The surface we are looking at belongs to a bacterial lipocalin-like domain-containing protein. The binder covers a stretch of beta strands rich in alanine, valine and leucine, together with a neighbouring loop that presents a proline and an aspartate.

Here is the target: MTLAEDLIGTWRLRSRVDHLPDGSVNPEPSLGPDPLGLLIYDRAGNFAAQFMRRDRSSIEPADAASATERQRGRISSNNSTAVGGYDAYFGTYAVDESTSEVTQTLDAALTPSDVGGVVTREMHIVDQELVIRIALTTGEGVAVVRTLRWSREA

And here is our starting design, a 70-residue minibinder: DDDDEDEDEDGGRRRSPAEIIKNMIEWMEMLEKYGRYANEQNNPEAREQFERMMEQFMRMMRRVMEELDQ

In silico complex, binder last:
Amino acid sequence: MTLAEDLIGTWRLRSRVDHLPDGSVNPEPSLGPDPLGLLIYDRAGNFAAQFMRRDRSSIEPADAASATERQRGRISSNNSTAVGGYDAYFGTYAVDESTSEVTQTLDAALTPSDVGGVVTREMHIVDQELVIRIALTTGEGVAVVRTLRWSREA
Amino acid sequence: DDDDEDEDEDGGRRRSPAEIIKNMIEWMEMLEKYGRYANEQNNPEAREQFERMMEQFMRMMRRVMEELDQ
């Protein structure tokens, strides 16, 4: 089964964690330590993603601006900020089977600077778990590897 | 050897040397992949990301080796 065929479906976020080289956690405040998430890839070539920090119902209105942080770059630029503890985007995707890379074009995004962005992520599916690992640099200048683990809903 | 103190919430107060080495190997795999991205896409931001990852790895490696040598 190809990665493209395997990817089609609905995925529930199980973890989204930034790590340093020794495996220690670097906290990510825009979505917090245990966000909710839903990711969908369909047969027509569309994808959609949503993320919400678990305590969003209790944030103060003023905190929406303080939770925004932006990274640039075509490989790791999106999902580095959130608006009021929420991030969402959708668009189209293409799979390179030779490299296991998925390139996503963000037709729409909650974070305005992410609109029109093109990102490439290596993705692997083992035992109904989708794993996405992304290297990025935080707004404080710290290089991290972000690992997202998703379980298939259907 | 009290494993209960090693189960902190993801942040881990204490990791075994084997776990530390495993994590650093996984970081090196990511370094290889991002080096390929930087070269194939000829993307200055991807190249900068690779360089920052290398710097972080080397700094952490030195610290880890010093801690393991105690």

The binder's first helix runs from target loop residues Leu20 to Gly23 across the strands to target Glu122. Its second helix lies alongside, touching the same loop and target Ala135, Thr137 and Ala143. All the structures and binding effects are computed, not measured, and could be mistaken. We compare each mutant with the best design so far, which we will call the working design.

## Asn43 to His

Applied to this binder, Asn43 to His is predicted to be detrimental to binding. This is a binder loop position where neither side chain holds on to the target. Elsewhere, binder Tyr34 and Gln49 lose hydrogen bonds to the target backbone from Ala135 to Thr137, while some other contacts form, so the cost may be indirect. We keep asparagine.

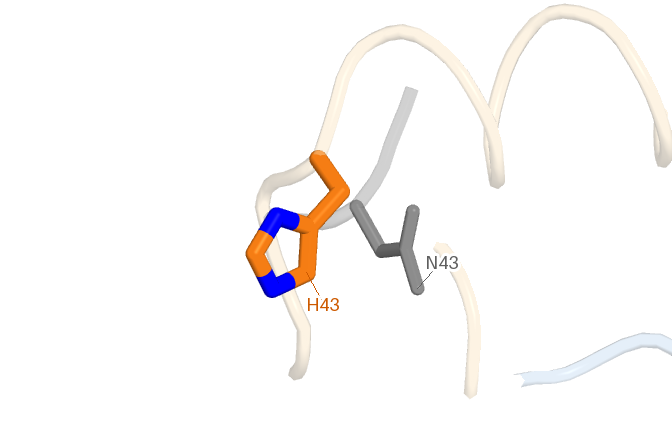
Asn43 to His, with the old binder laid onto the new pose, has the old side chain in gray and the new in orange, while target residues, otherwise blue, are too distant to appear. Here and below, any dashes link polar atoms that lie close in one sampled model; the text follows the consensus of the predictions, so the two can differ.

## Trp27 to Ser

With Trp27 to Ser applied, predicted binding is greatly reduced. On the first helix, the tryptophan bridges target Leu20 and Pro21 in the loop and Ala143, Val144 and Val145 on a strand. The serine mutant cannot be placed reliably on the target. A small polar group probably cannot cover that nonpolar patch, and we leave it behind.

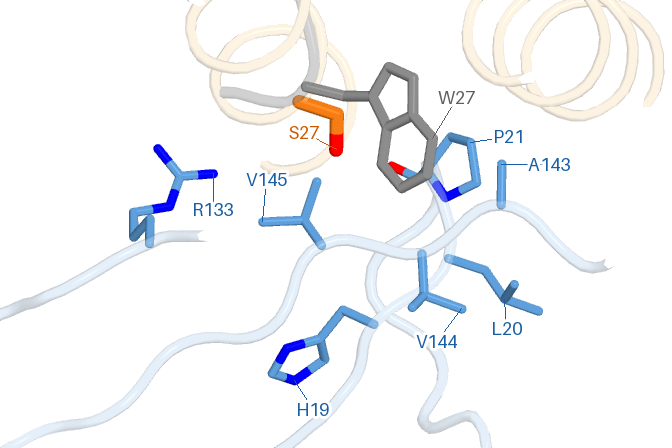
Trp27 to Ser, laid onto the earlier pose, beside target Leu20, Pro21 and Ala143 to Val145.

## Asn23 to Gly

Set against the working design, the Asn23 to Gly mutant is about equal in predicted binding. This first-helix asparagine rests on target Asp22 and Gly23, whereas glycine only grazes the loop. The asparagine's contacts seem to contribute little, but with nothing gained, the edit is not adopted.

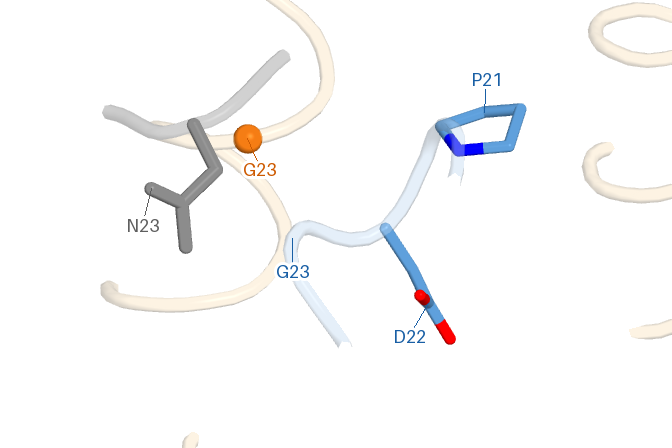
Asn23 to Gly beside target Pro21, Asp22 and Gly23.

## Met30 to Arg

Met30 to Arg is predicted to be highly detrimental. From the first helix, methionine lies against target Arg133, Ile134, Ala135 and Val145, and with arginine no dependable binding arrangement emerges. A likely reason is that we have put a positive charge on a largely nonpolar surface, next to the target's own arginine. Methionine stays.

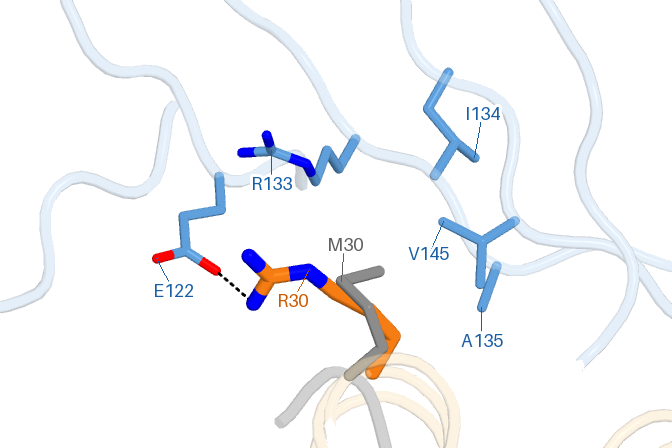
Met30 to Arg with target Glu122, Arg133, Ile134, Ala135 and Val145.

## Arg36 to Glu

With Arg36 to Glu, binding is expected to fall sharply. Neither side chain at this first-helix position makes a lasting target contact, and the mixed gains and losses elsewhere offer no clear explanation. Target Glu101 and Glu122 are nearby, though, so reversing the charge may turn a longer-range attraction into repulsion. We retain arginine.

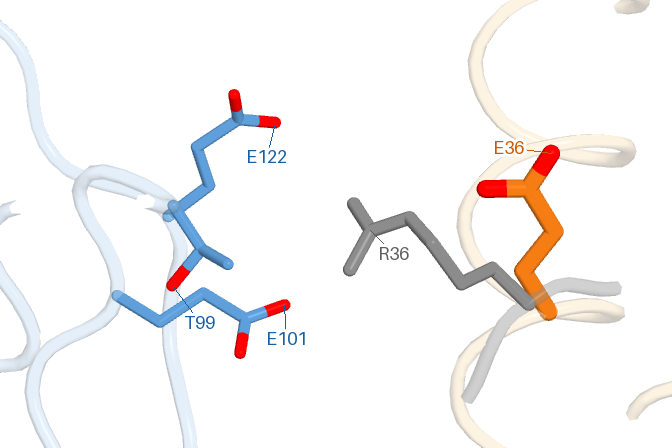
Arg36 to Glu with target Thr99, Glu101 and Glu122.

## Asp8 to Arg

Compared with the working design, the Asp8 to Arg mutant comes out superior in predicted binding. The position lies in the binder's acidic N-terminal tail, and neither residue settles on the target, so contacts don't explain the gain. Reducing the binder's negative charge might help against an acidic target. Arg8 joins the working design.

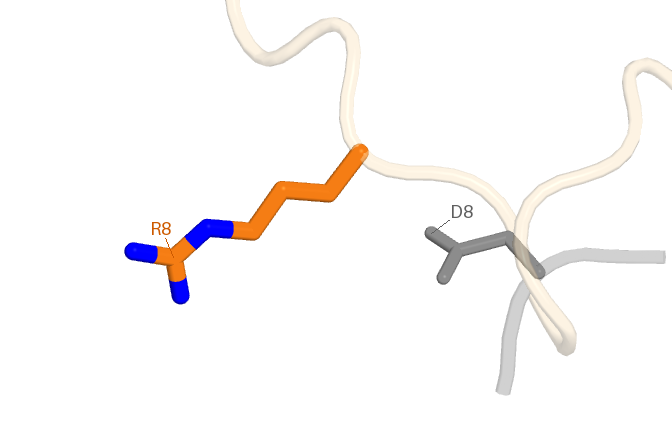
Asp8 to Arg, with the old binder laid onto the new pose and no target residue within drawing range.

## Tyr37 to Arg

Applied to this binder, Tyr37 to Arg is predicted to be beneficial. In the working design, this first-helix tyrosine touches target Glu101 and hydrogen-bonds to it. Arginine makes a salt bridge with that glutamate and also leans on target Thr120. Other contacts rearrange too, but pairing opposite charges is a plausible source of the gain. We carry Arg37 forward.

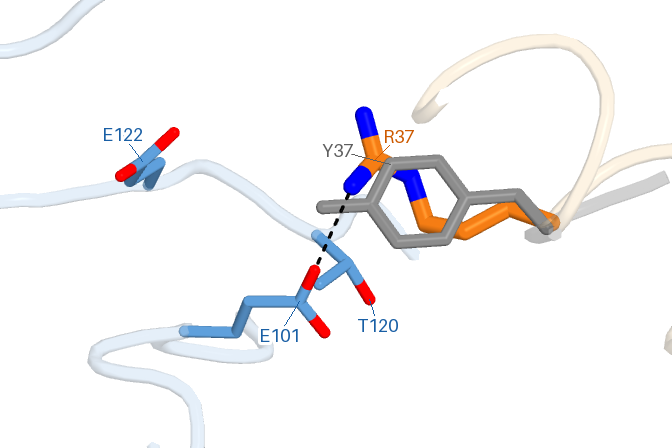
Tyr37 to Arg with target Glu101, Thr120 and Glu122.

## Trp27 to Val

With Trp27 to Val, modelled binding is much weaker. The tryptophan spans the target's loop and strand, and now also hydrogen-bonds to the backbone of target His19. Valine leaves us without a trustworthy complex. So being hydrophobic is apparently not enough: valine is short, and its branched shape is also less comfortable in a helix. Tryptophan remains.

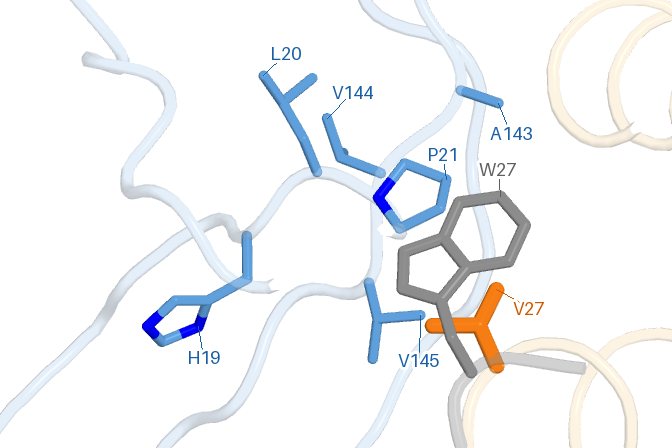
Trp27 to Val with target His19 to Pro21 and Ala143 to Val145.

## Met53 to Phe

Next to the working design, the Met53 to Phe mutant is computed to bind far less well. On the second helix, methionine fits against target Ala135, Leu136 and Ala143, while the mutant's placement is uncertain. Both residues are nonpolar, which suggests a problem of shape, with a flexible chain fitting where a rigid ring cannot. We discard the edit.

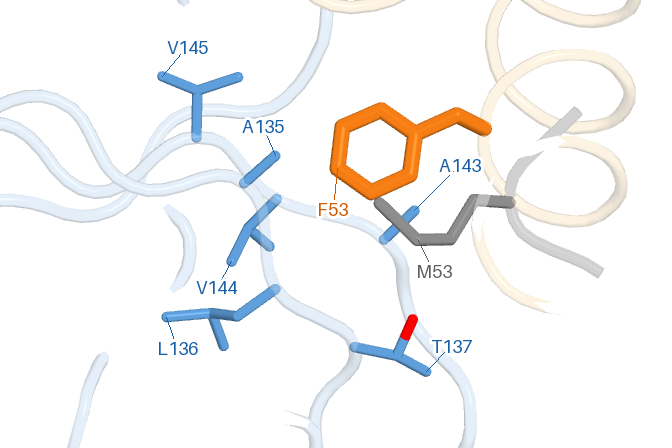
Met53 to Phe with target Ala135 to Thr137 and Ala143 to Val145.

## Lys33 to Tyr

Lys33 to Tyr is predicted to be very harmful to binding. The lysine, on the first helix, forms a salt bridge with target Glu122. Tyrosine instead touches and hydrogen-bonds to target Glu101, the binder shifts, and binder Arg37 loses its hold on target Glu101 and Thr120. The new bond seems poor compensation for the broken charge pairs, and we keep lysine.

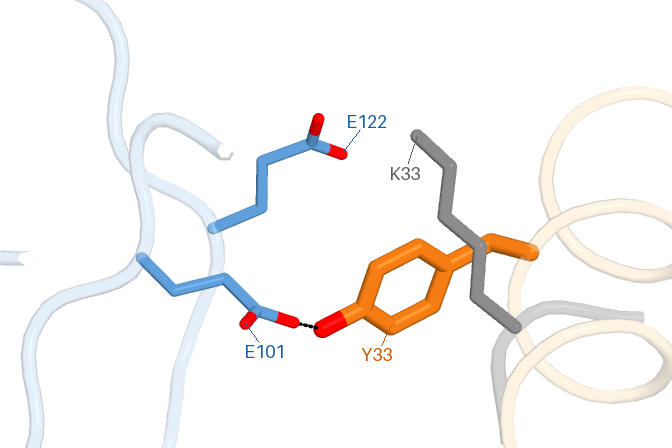
Lys33 to Tyr with target Glu101 and Glu122.

## Asn23 to His

With Asn23 to His applied, binding is expected to be enhanced. Both residues sit against target Asp22 and Gly23, and histidine actually gives up a hydrogen bond that asparagine now makes to the Asp22 backbone. Perhaps the flat ring covers the loop better, though the contacts alone don't account for the result. His23 enters the working design.

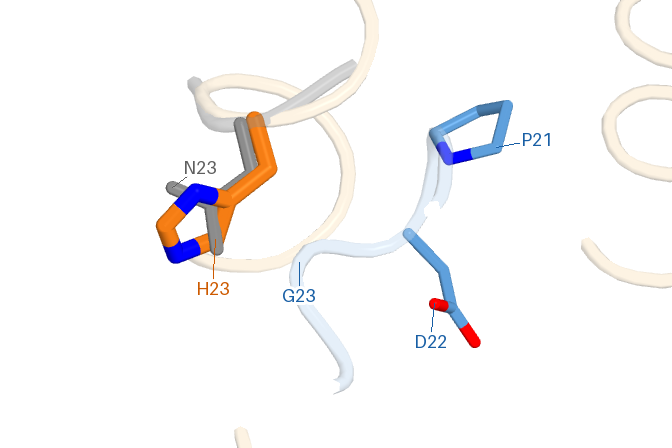
Asn23 to His beside target Pro21, Asp22 and Gly23.

## Arg37 to Met

Set against the working design, the Arg37 to Met mutant is inferior in predicted binding. The salt bridge to target Glu101 and the contact with Thr120 disappear, and methionine finds no stable partner. This supports the idea that a long side chain needs a suitable polar end here, preferably a positive one. Arg37 stays.

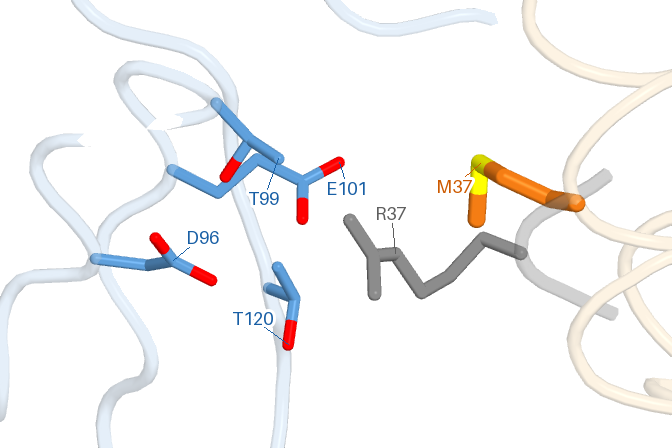
Arg37 to Met with target Asp96, Thr99, Glu101 and Thr120.

## Met60 to Thr

Applied here, Met60 to Thr is predicted to be strongly detrimental. From the second helix, methionine reaches target Leu20, Pro21 and Asp22. The shorter threonine misses Leu20, and binder Met24 stops packing against target Pro21, among other losses. Binder Arg63 gains a salt bridge with target Asp22, but that apparently cannot make up for poorer nonpolar coverage. We hold on to methionine.

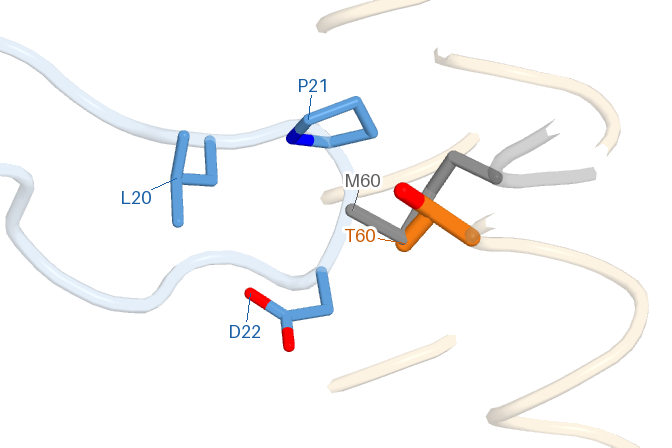
Met60 to Thr with target Leu20, Pro21 and Asp22.

## Trp27 to Phe

With Trp27 to Phe, predicted binding is roughly maintained. Phenylalanine covers the same target residues, Leu20, Pro21 and Ala143 to Val145, without the hydrogen bond to target His19. Put that beside serine and valine, and a large aromatic surface looks more important than the bond. The working design keeps tryptophan.

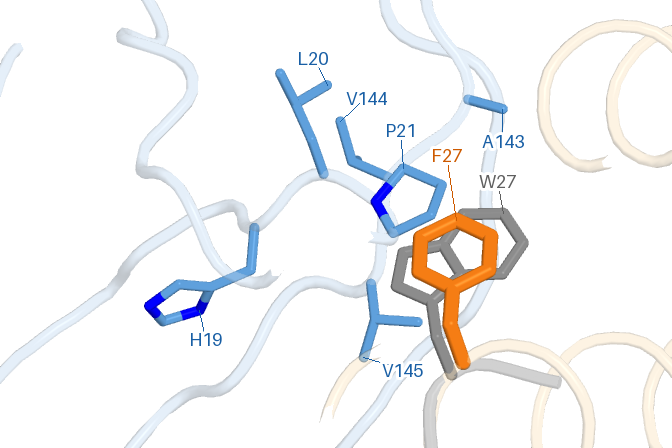
Trp27 to Phe with target His19 to Pro21 and Ala143 to Val145.

## Asp4 to Thr

The Asp4 to Thr mutant is essentially indistinguishable from the working design in computed binding. We are back in the binder's tail, where neither residue consistently meets the target. Removing a negative charge there is evidently no guarantee of a gain, and we do not take the edit.

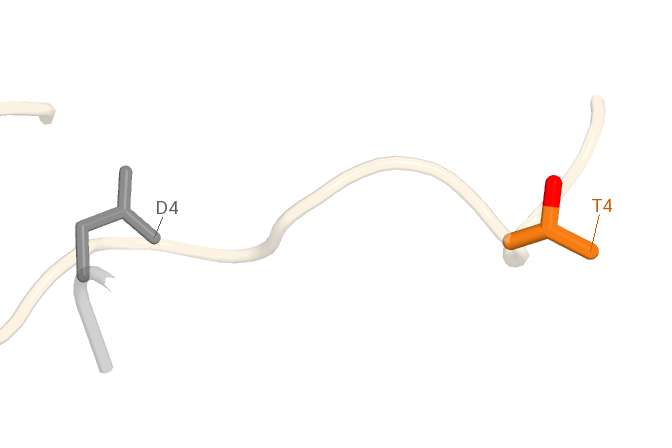
Asp4 to Thr, with the old binder laid onto the new pose and no target residue near enough to show.

## Glu9 to Gly

Glu9 to Gly is predicted to be neutral for binding. This tail position has no persistent target contact before or after. Although it is right beside binder Arg8, simply deleting an acidic side chain does not repeat the gain we saw there. Glutamate remains.

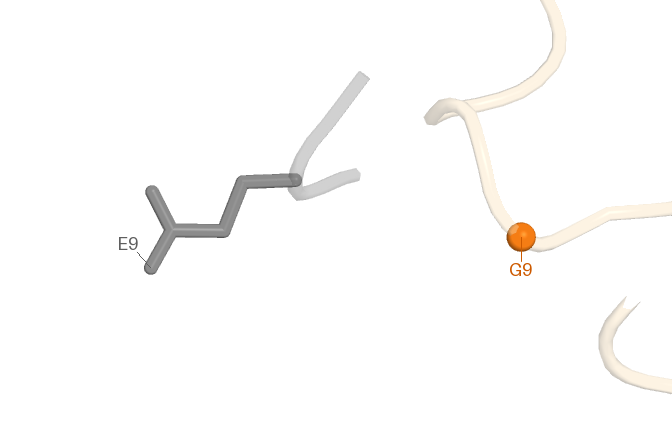
Glu9 to Gly, with the old binder laid onto the new pose and the target too distant to draw.

## Tyr34 to Pro

With Tyr34 to Pro applied, binding is expected to drop steeply. Tyrosine rests on target Ala135, which proline scarcely reaches. Proline also lacks the backbone amide hydrogen that a helix relies on, so it may disturb the first helix right next to binder Lys33. We keep tyrosine.

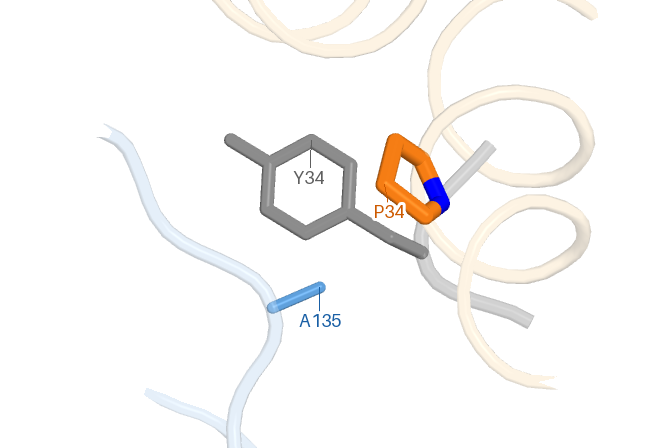
Tyr34 to Pro beside target Ala135.

## What this target wants

The best design overall carries Asp8 to Arg, Asn23 to His and Tyr37 to Arg, and it is predicted to bind far better than the start.

Here is its sequence: DDDDEDEREDGGRRRSPAEIIKHMIEWMEMLEKYGRRANEQNNPEAREQFERMMEQFMRMMRRVMEELDQ

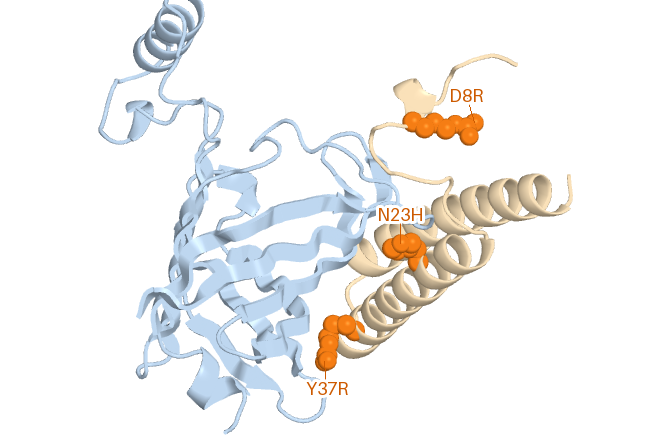
The whole final complex, with the target in pale blue, the binder in pale orange and the side chains that differ from the start as orange spheres.

The predictions favor a well-fitted nonpolar centre. That means a large aromatic residue, tryptophan or phenylalanine, at binder position 27, bridging target Leu20 and Pro21 to the strand from Ala143 to Val145. Around it, they favor methionines at binder positions 30 and 53 on the strands and at 60 on the loop, with Tyr34 over target Ala135. Histidine does best of the residues tried at binder position 23. Binder Gln49 and Gln56 add hydrogen bonds to the strands, though neither was edited.

Beside that centre, the predictions favor positive charge: binder Lys33 facing target Glu122, and binder Arg37 facing target Glu101. They also prefer arginine to an acidic residue at binder positions 8 and 36, even without steady contact.

And they steer us away from shrinking binder positions 27 or 60 to a small side chain, putting arginine at 30 or a rigid ring at 53, trading the salt bridges at 33 and 37 for neutral side chains, or placing proline in the helix at 34.